# A minibinder at the surface of an Acidobacteriota RNA-binding protein

The target was an RNA-binding protein from Acidobacteriota, possibly a single domain of it.

Target sequence: MHRKALGVAVSDFDRDGWPDILVANDSFPQQLFRNNRDGTFSDVALESGLAFDQDGKAFAGMGVDFADYDNDGWPDAFVNALANRRYALFRNGKGSFDDVSDSSGIGGITMRHSGWGTKMIDYDNDGWLDIFVAQGHVMDNIELTDPSLRYREPLLLMRNSAGKFRVVSQESGPAFRGTRSSLRRSG

Starting binder: QSRRERIIEIIREIFESTREAAERAIEILEEHGNKGEESKELIEAIEVMLERLEKRFEEYMEALLQ

Computed backbone of the complex, before any changes:
């Protein structure tokens, strides 16, 4: 291990029946450890397309999740990052990943806080996984960097409409209408 | 439940699912990576990540509950 791991997710990304491990690293390429089924693992992030973004740049990766965001039966990957850095969404095309950040709308979203954790959750029960990001400290510098933002939101919510994402925490009215799905589960 | 309470619960779920994934990854590495020195190094890195995650979660929740 060469860098400080900041996030980890487990999935059978190539559906061979054996779980694999995705590691998000601070200022180092992401690593995807494929289970070789012989007592060893191999990092296949470069070959599978997860190591770098579409422009060939390493991420400032912080948190990561594996889930099927487009409902095609293959786990996809989301990686969040330091403030003012690009988050990335990777679509799994049967074991090979494409950076779909621009086509999904993720790449157009300006992130104002560092993302420390993430989870894909269908919070409004519409059958499409949405993306939550636990952001930095609630007393972070958002008011100093953008005084027009008066909310100290600890969560970023990106709503998925059939594979296209937009930030909903900036809409008029309650930003978390429909978040009851996690409350239902806890009841 | 208030909007604040729902936010806190989702944040807790995010940190708990990350902890569970890290624990799962360690189990997988112990069970299926027993012939590689790289697996031992990765387990240690994930254990350090877990300690930092727990401390970060505690600090985050203290700030939210002020």
């Amino acid at each position: 291990m060469h860098r400080k791991a900041l996030g980890v997710a487990v999935s059978d990304f190539d559906r061979d029946g054996w779980p694999d491990i995705l590691v998000a690293n601070d200022s180092f390429p992401q690593q995807l450890f494929r289970n070789n089924r012989d007592g060893t693992f191999s990092d296949v992030a470069l070959e599978s397309g997860l190591a770098f973004d579409q422009d060939g740049k390493a991420f400032a990766g912080m948190g990561v999740d594996f889930a099927d965001y487009d409902n095609d039966g293959w786990p996809d990957a989301f990686v969040n990052a330091l403030a003012n850095r690009r988050y990335a969404l990777f679509r799994n095309g049967k074991g090979s990943f494409d950076d779909v950040s621009d086509s999904s709308g993720i790449g157009g979203i300006t992130m104002r806080h560092s993302g420390w954790g993430t989870k894909m959750i269908d919070y409004d029960n519409d059958g499409w996984l949405d993306i939550f990001v636990a952001q930095g400290h609630v007393m972070d510098n958002i008011e100093l960097t953008d005084p027009s933002l008066r909310y100290r939101e600890p969560l970023l919510l990106m709503r998925n409409s059939a594979g296209k994402f937009r930030v909903v925490s900036q809409e008029s009215g309650p930003a978390f209408r429909g978040t009851r799905s996690s409350l239902r589960r806890s009841g | 439940q208030s909007r604040r309470e729902r936010i806190i619960e989702i944040i807790r779920e995010i940190f708990e699912s990350t902890r569970e994934a890290a624990e799962r990854a360690i189990e997988i590495l112990e069970e299926h990576g027993n012939k590689g020195e790289e697996s031992k190094e990765l387990i240690e890195a994930i254990e350090v990540m877990l300690e930092r995650l727990e401390k970060r979660f505690e600090e985050y929740m203290e700030a939210l509950l002020q």

Every structure and every effect on binding described here came from computation, not from experiment.

## The nonpolar faces of the two helices

We began with E13K/L42F, and predicted binding deteriorated relative to the starting design. In the binder's first helix, Lys13 packed on target Ile121, which the glutamate had only grazed. In its second helix, Phe42 kept the leucine's contact with target Phe33 and added Arg3 and Val23. But the binder shifted, and its loop residue Lys35 lost a backbone hydrogen bond to target Gly39. Local gains may have come at the expense of the overall fit.

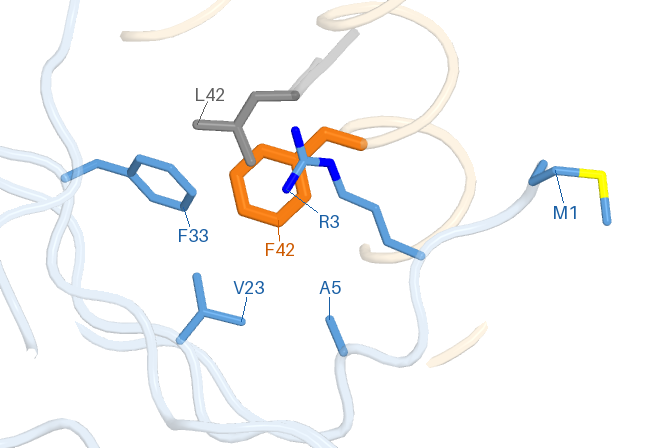
L42F near target Arg3, Val23 and Phe33, with the old side chain gray, the new one orange and the target's residues blue. These views use one predicted model apiece and draw its polar contacts as dashes; the discussion ignores those that don't recur across predictions.

With I28W/K35T, the binder was expected to engage the target less readily. Its Ile28, in helix 1, had nestled among target Val10, Pro19, Ile21 and Phe41. Tryptophan reached Asn35 but let go of Val10 and Pro19, perhaps because a broad, flat ring suited that patch poorly. In the binder's loop, Thr35 lost the hold on target Gly39, and the pose moved.

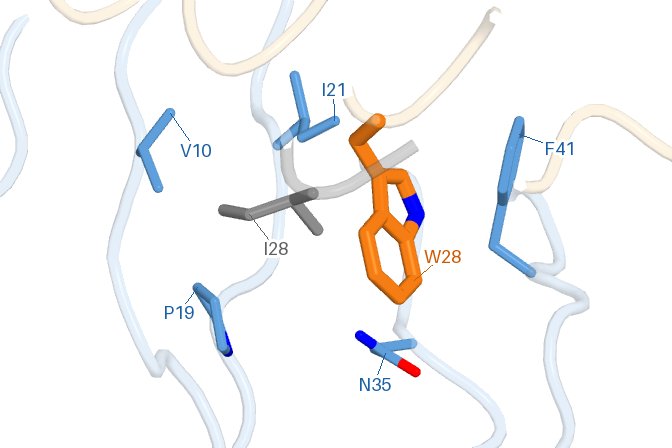
I28W among target Val10, Pro19, Ile21, Asn35 and Phe41.

The third trial, Q1P/E9A/I10A/E38M, looked like a step backward in the model. Binder positions 1, 9 and 38 had little or no contact before or after. Ile10 in helix 1, however, had lain against target Phe132, Leu155 and Thr179, and alanine kept only Phe132. The binder also slid away from target Pro154. Trimming that hydrophobic side chain was the likeliest cause, though it was not tested alone.

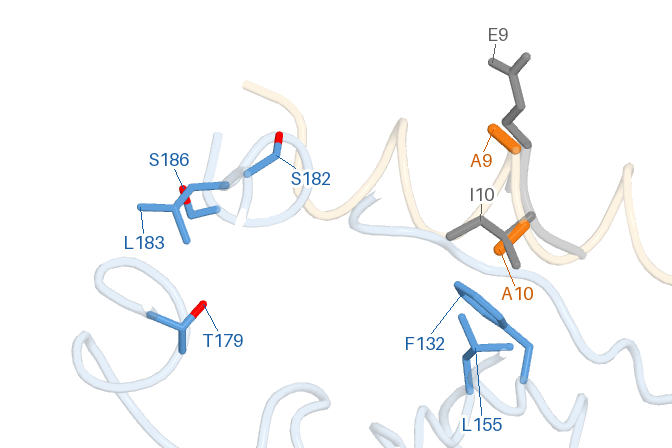
I10A and E9A, with target Phe132, Leu155, Thr179 and Leu183.

Next came I7E/L42Q, predicted to reduce binding. In helix 1, Glu7 still touched target Leu155 but lost the isoleucine's contact with Pro154. In helix 2, Gln42 merely brushed target Phe33, where leucine had packed. Both substitutions put polar groups against greasy surfaces, which probably cost hydration with little in return, and the pose shifted.

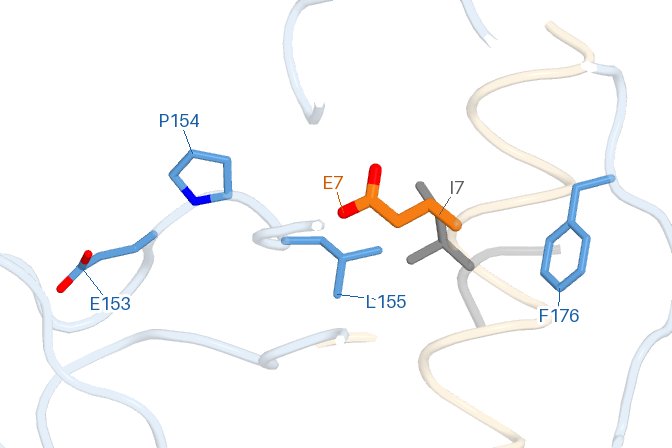
I7E beside target Pro154, Leu155 and Phe176.

After E9K/I14V/L29F/R52A, modelled binding weakened. Binder Ile14 had bridged target Gly117, Thr118, Phe132 and Ala134. Valine, one carbon shorter, lost the last two. Farther along helix 1, Phe29 added target Phe33 to its contacts with Ile21 and Phe41, while binder positions 9 and 52 hardly took part. The pose shifted, and the shortened reach at 14 was a plausible contributor. The starting design remained the best design so far.

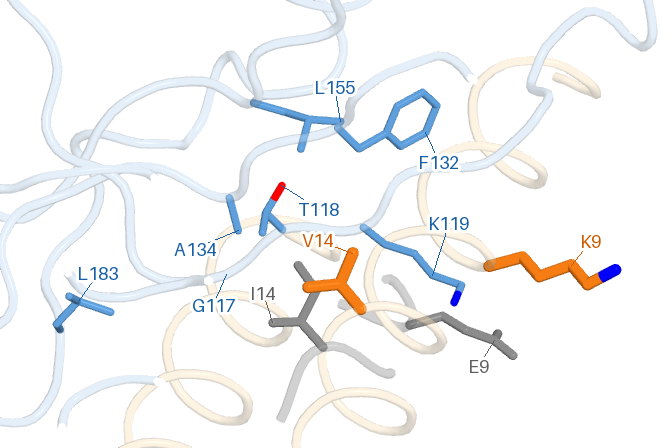
I14V and E9K, with target Gly117, Thr118, Phe132 and Ala134.

## Helix 1 and the approach to the loop

Carrying T18Q/H32Y, the binder was predicted to bind more readily. Its Thr18 had made no lasting contact, whereas the longer glutamine lay on target Gly117 and hydrogen-bonded to the backbone of Thr118. At the end of helix 1, Tyr32 kept the histidine's contacts with target Trp18, Asn35, Thr40 and Phe41, and its larger ring added Pro19. Either substitution could have helped. Both were carried forward in what became the best design so far.

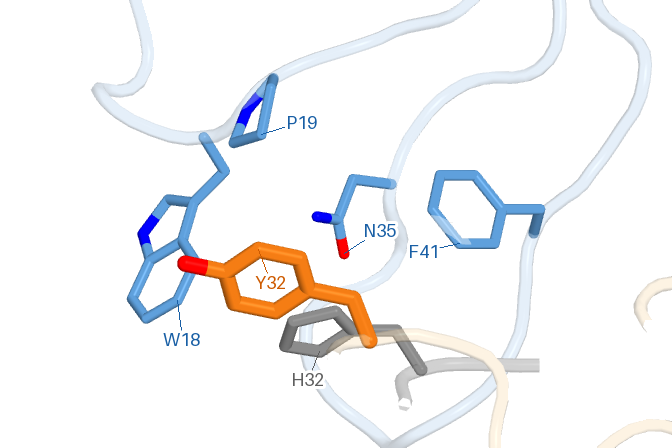
H32Y against target Trp18, Pro19, Asn35 and Phe41.

Against that new reference, R3M/G33K/E38L/L53M appeared to be a setback in the calculations. Binder Met3 traded the arginine's packing on target Phe176 for Ser172, and Lys33 gave up the glycine's light touch on target residues 39 to 41. In helix 2, Leu38 gained target Phe33 and Phe41, while Met53 only skimmed Leu6 and Trp116. Binder Tyr32 lost target Trp18 and Pro19, so replacing the flexible glycine next door may have disturbed the turn.

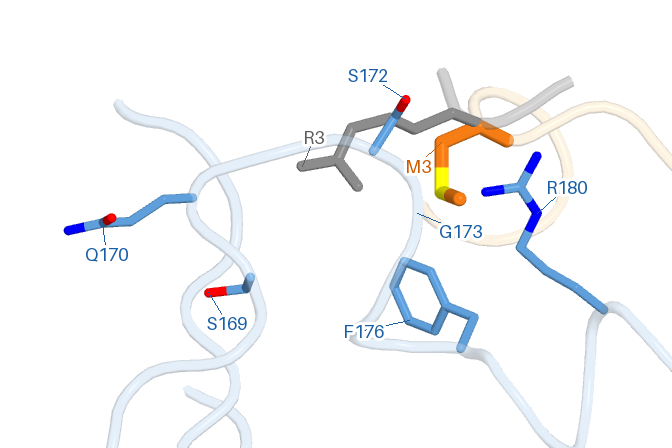
R3M near target Ser169, Ser172 and Phe176.

For A25G/Y32F/L42A/F57L, the prediction was weaker binding. Binder Phe32 retained all of the tyrosine's contacts, so these gave no reason to blame the missing hydroxyl. In helix 2, Ala42 still reached target Phe33, while Leu57 lost a faint contact with Trp116. In helix 1, Gly25 no longer packed properly on target Ile21. Smaller side chains may have left the interface underfilled, and glycine also tends to loosen a helix.

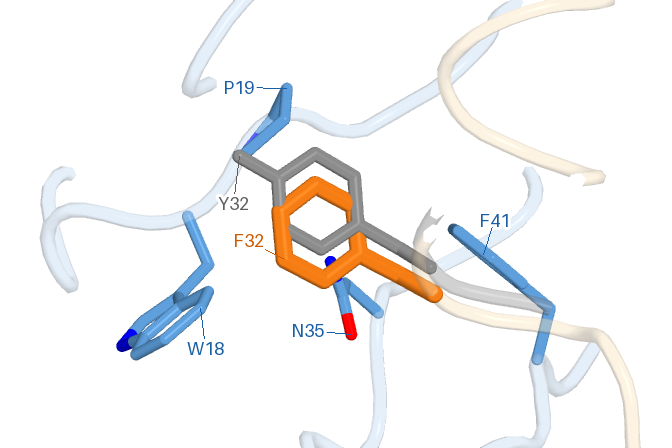
Y32F with target Trp18, Pro19, Asn35 and Phe41.

Computed binding fell steeply after E13Y/E20S/A25D/A63L. Binder Tyr13 packed on target Ile121 but lost the glutamate's hydrogen bond to the backbone of Leu183. Asp25 put a charge where alanine had met target Ile21, and contacted Val10 instead. Binder Leu63 lost target Tyr151, and position 20 stayed clear of the target. The binder moved, pulling its Ile7 and Ile10 off target Leu155. I suspected the aspartate on that nonpolar patch, but this trial could not single it out.

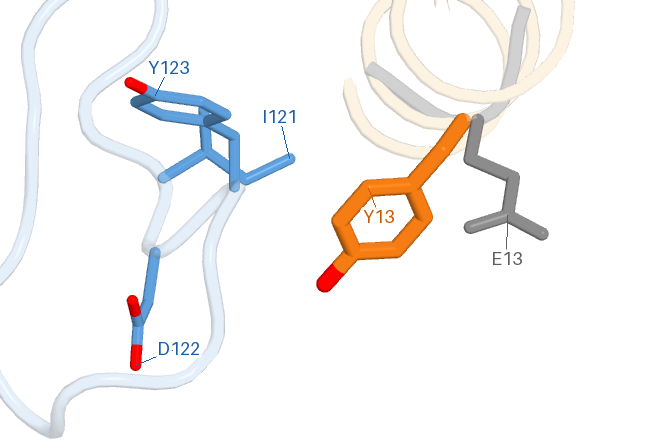
E13Y near target Ile121, Asp122 and Tyr123, with the old binder laid onto the new pose.

## Along the strands and their flanks

With R6M/R24L, the binder was expected to bind much as before. In helix 1, Met6 gave up a hydrogen bond to the backbone of target Ala175, but kept Phe176 and added Arg180. Leu24 rested on target Val10 just as arginine had. Nonpolar packing apparently sufficed at both sites. Neither substitution was kept.

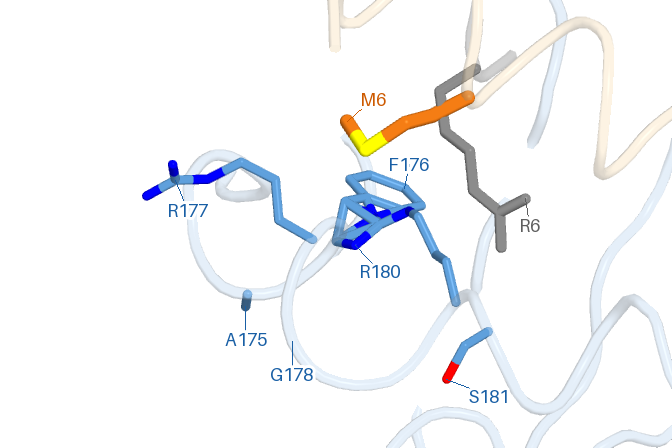
R6M beside target Ala175, Phe176 and Arg180.

Honestly, E13L/M49L looked like a wash in the predictions. Binder Leu13 lost the hydrogen bond to target Leu183 and made only glancing contacts, which suggested that the bond was dispensable. In helix 2, Leu49 covered target Leu6, Gly7 and Val8, missing only Ala5 among the methionine's partners. This pair was also left behind.

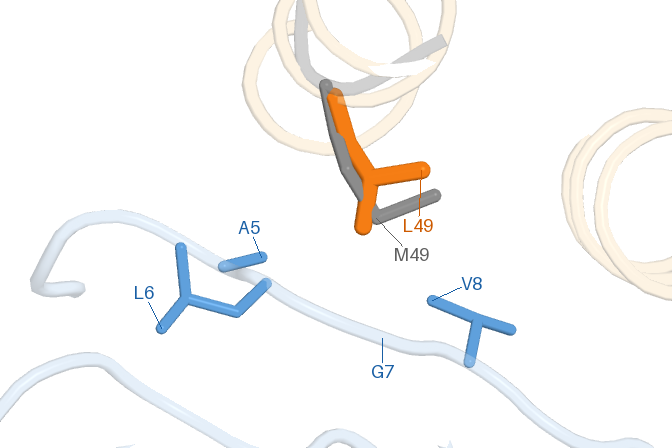
M49L along target Ala5, Leu6, Gly7 and Val8.

We then looked at E13N/I46A/M49F/R52S, which lowered predicted binding. Binder Asn13 moved from target Leu183 to Lys119, and Ser52 lost only a slight touch on target Lys4. More tellingly, neither Ala46 nor Phe49 in helix 2 kept its contact with target Val8, and Phe49 also lost Ala5. Since the previous trial had preserved the Val8 contact and held level, uncovering this valine was a reasonable explanation.

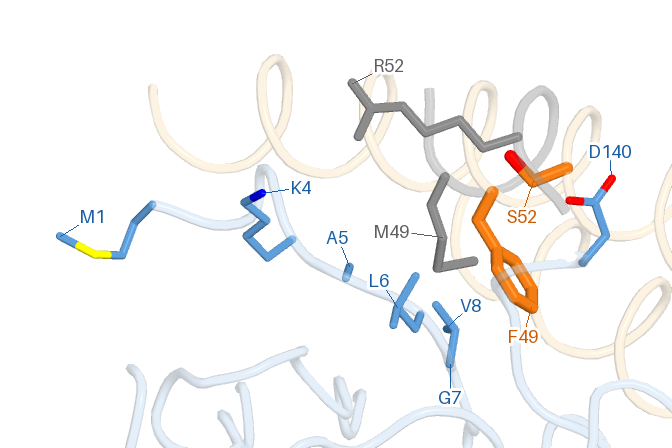
M49F and R52S, with target Lys4, Ala5, Leu6, Gly7 and Val8.

Predicted binding after E13L/Y60T remained comparable. This time binder Leu13 packed on target Ile121. Late in helix 2, Tyr60 had packed on target Trp116 and Tyr151 and hydrogen-bonded to the backbone of Gln135, whereas threonine offered just a hydrogen bond to Trp116. The contacts did not explain why losing the ring cost so little. The T18Q/H32Y binder remained the best design so far.

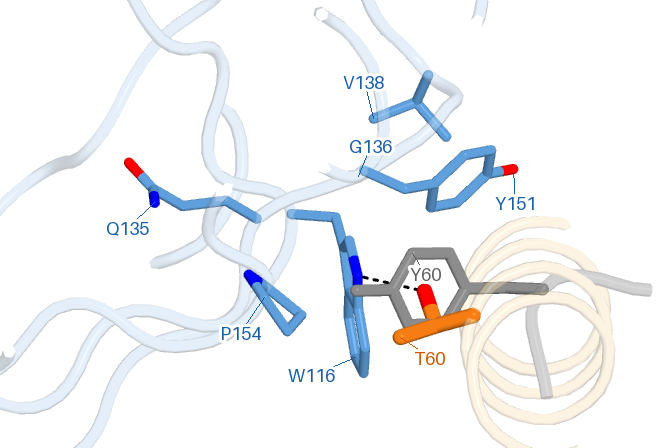
Y60T near target Trp116, Gln135 and Tyr151.

## The loop and helix 2

Given E13L/N34Y/E38F/R56M, the binder was modelled to engage the target more readily. Its Leu13 again met target Ile121. In the loop, Tyr34 kept the backbone hydrogen bond to target Gly39 and added packing there, while neighboring Lys35 gained target Asp38 and Thr40. In helix 2, Phe38 packed on target Phe33 and Phe41, where glutamate had scarcely reached. Met56 settled on target Met62 and Trp116, after arginine had only grazed Met62.

Trading charges for hydrophobic contact plausibly helped, but no single substitution could claim the gain. E13L had appeared in two neutral trials, and leucine at binder position 38 had reached the same phenylalanines in a losing combination. All four substitutions were carried forward in the best design so far.

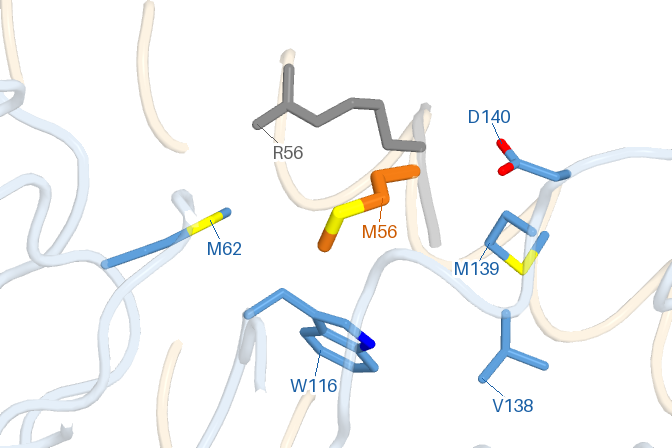
R56M with target Met62, Trp116 and Val138.

In the calculations, A45Q/A63Q looked like an even trade. Both glutamines extended from helix 2, with Gln45 reaching target Arg3 and Ala5, and Gln63 reaching target Tyr151. The alanines had made little or no contact, but the additions brought no clear predicted benefit, perhaps because they lay at the margins. They were not retained.

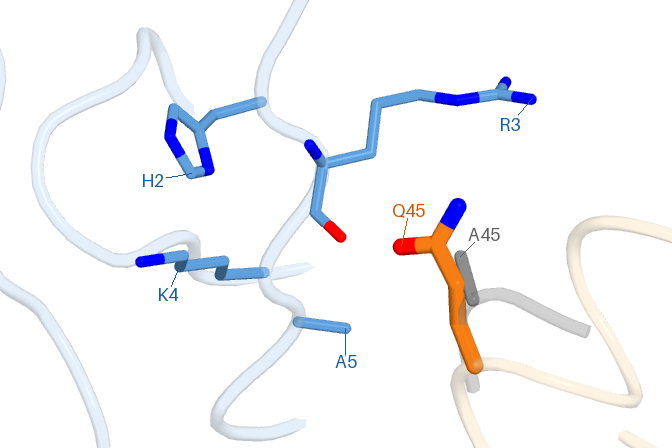
A45Q beside target His2, Arg3, Lys4 and Ala5.

## The interface as a whole

The best design overall came from trial 14 and carried E13L/T18Q/H32Y/N34Y/E38F/R56M. It was predicted to bind better than the start, with a confidently modelled interface.

Final binder: QSRRERIIEIIRLIFESQREAAERAIEILEEYGYKGEFSKELIEAIEVMLERLEKMFEEYMEALLQ

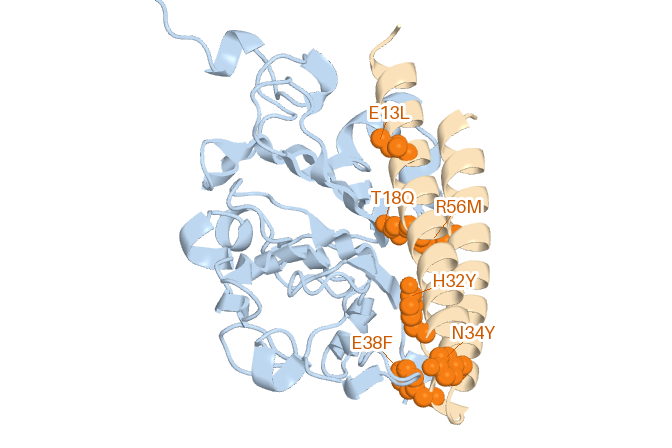
The final complex, with the target pale blue, the binder pale orange and the side chains changed from the start as orange spheres.

So what does this target want? Because substitutions came in groups, the lessons are inferences, but the predictions favored a well-fitted hydrophobic face. On helix 1, that meant isoleucines at binder positions 7, 10 and 14, covering target Leu155, Phe132 and Ala134. Binder Ala25, Ile28 and Leu29 covered the patch around target Ile21, with Tyr32 against target Trp18, Pro19 and Phe41. Polar anchors came from binder Gln18, bonded to the backbone of target Trp116 and Thr118, and from the loop's Tyr34 and Lys35, paired with target Gly39.

On helix 2, the predictions favored Phe38 and Leu42 against target Phe33, methionine or leucine at 49 over target Val8, and Met56 against target Met62 and Trp116. Binder positions 6, 13, 24, 45, 60 and 63 tolerated at least some change. The combinations that fared worse suggested what to avoid: shrinking the central nonpolar side chains, placing charged or polar groups at binder positions 7, 25 or 42, putting bulky rings at 28, 42 or 49, and disturbing the loop's hold on target Gly39.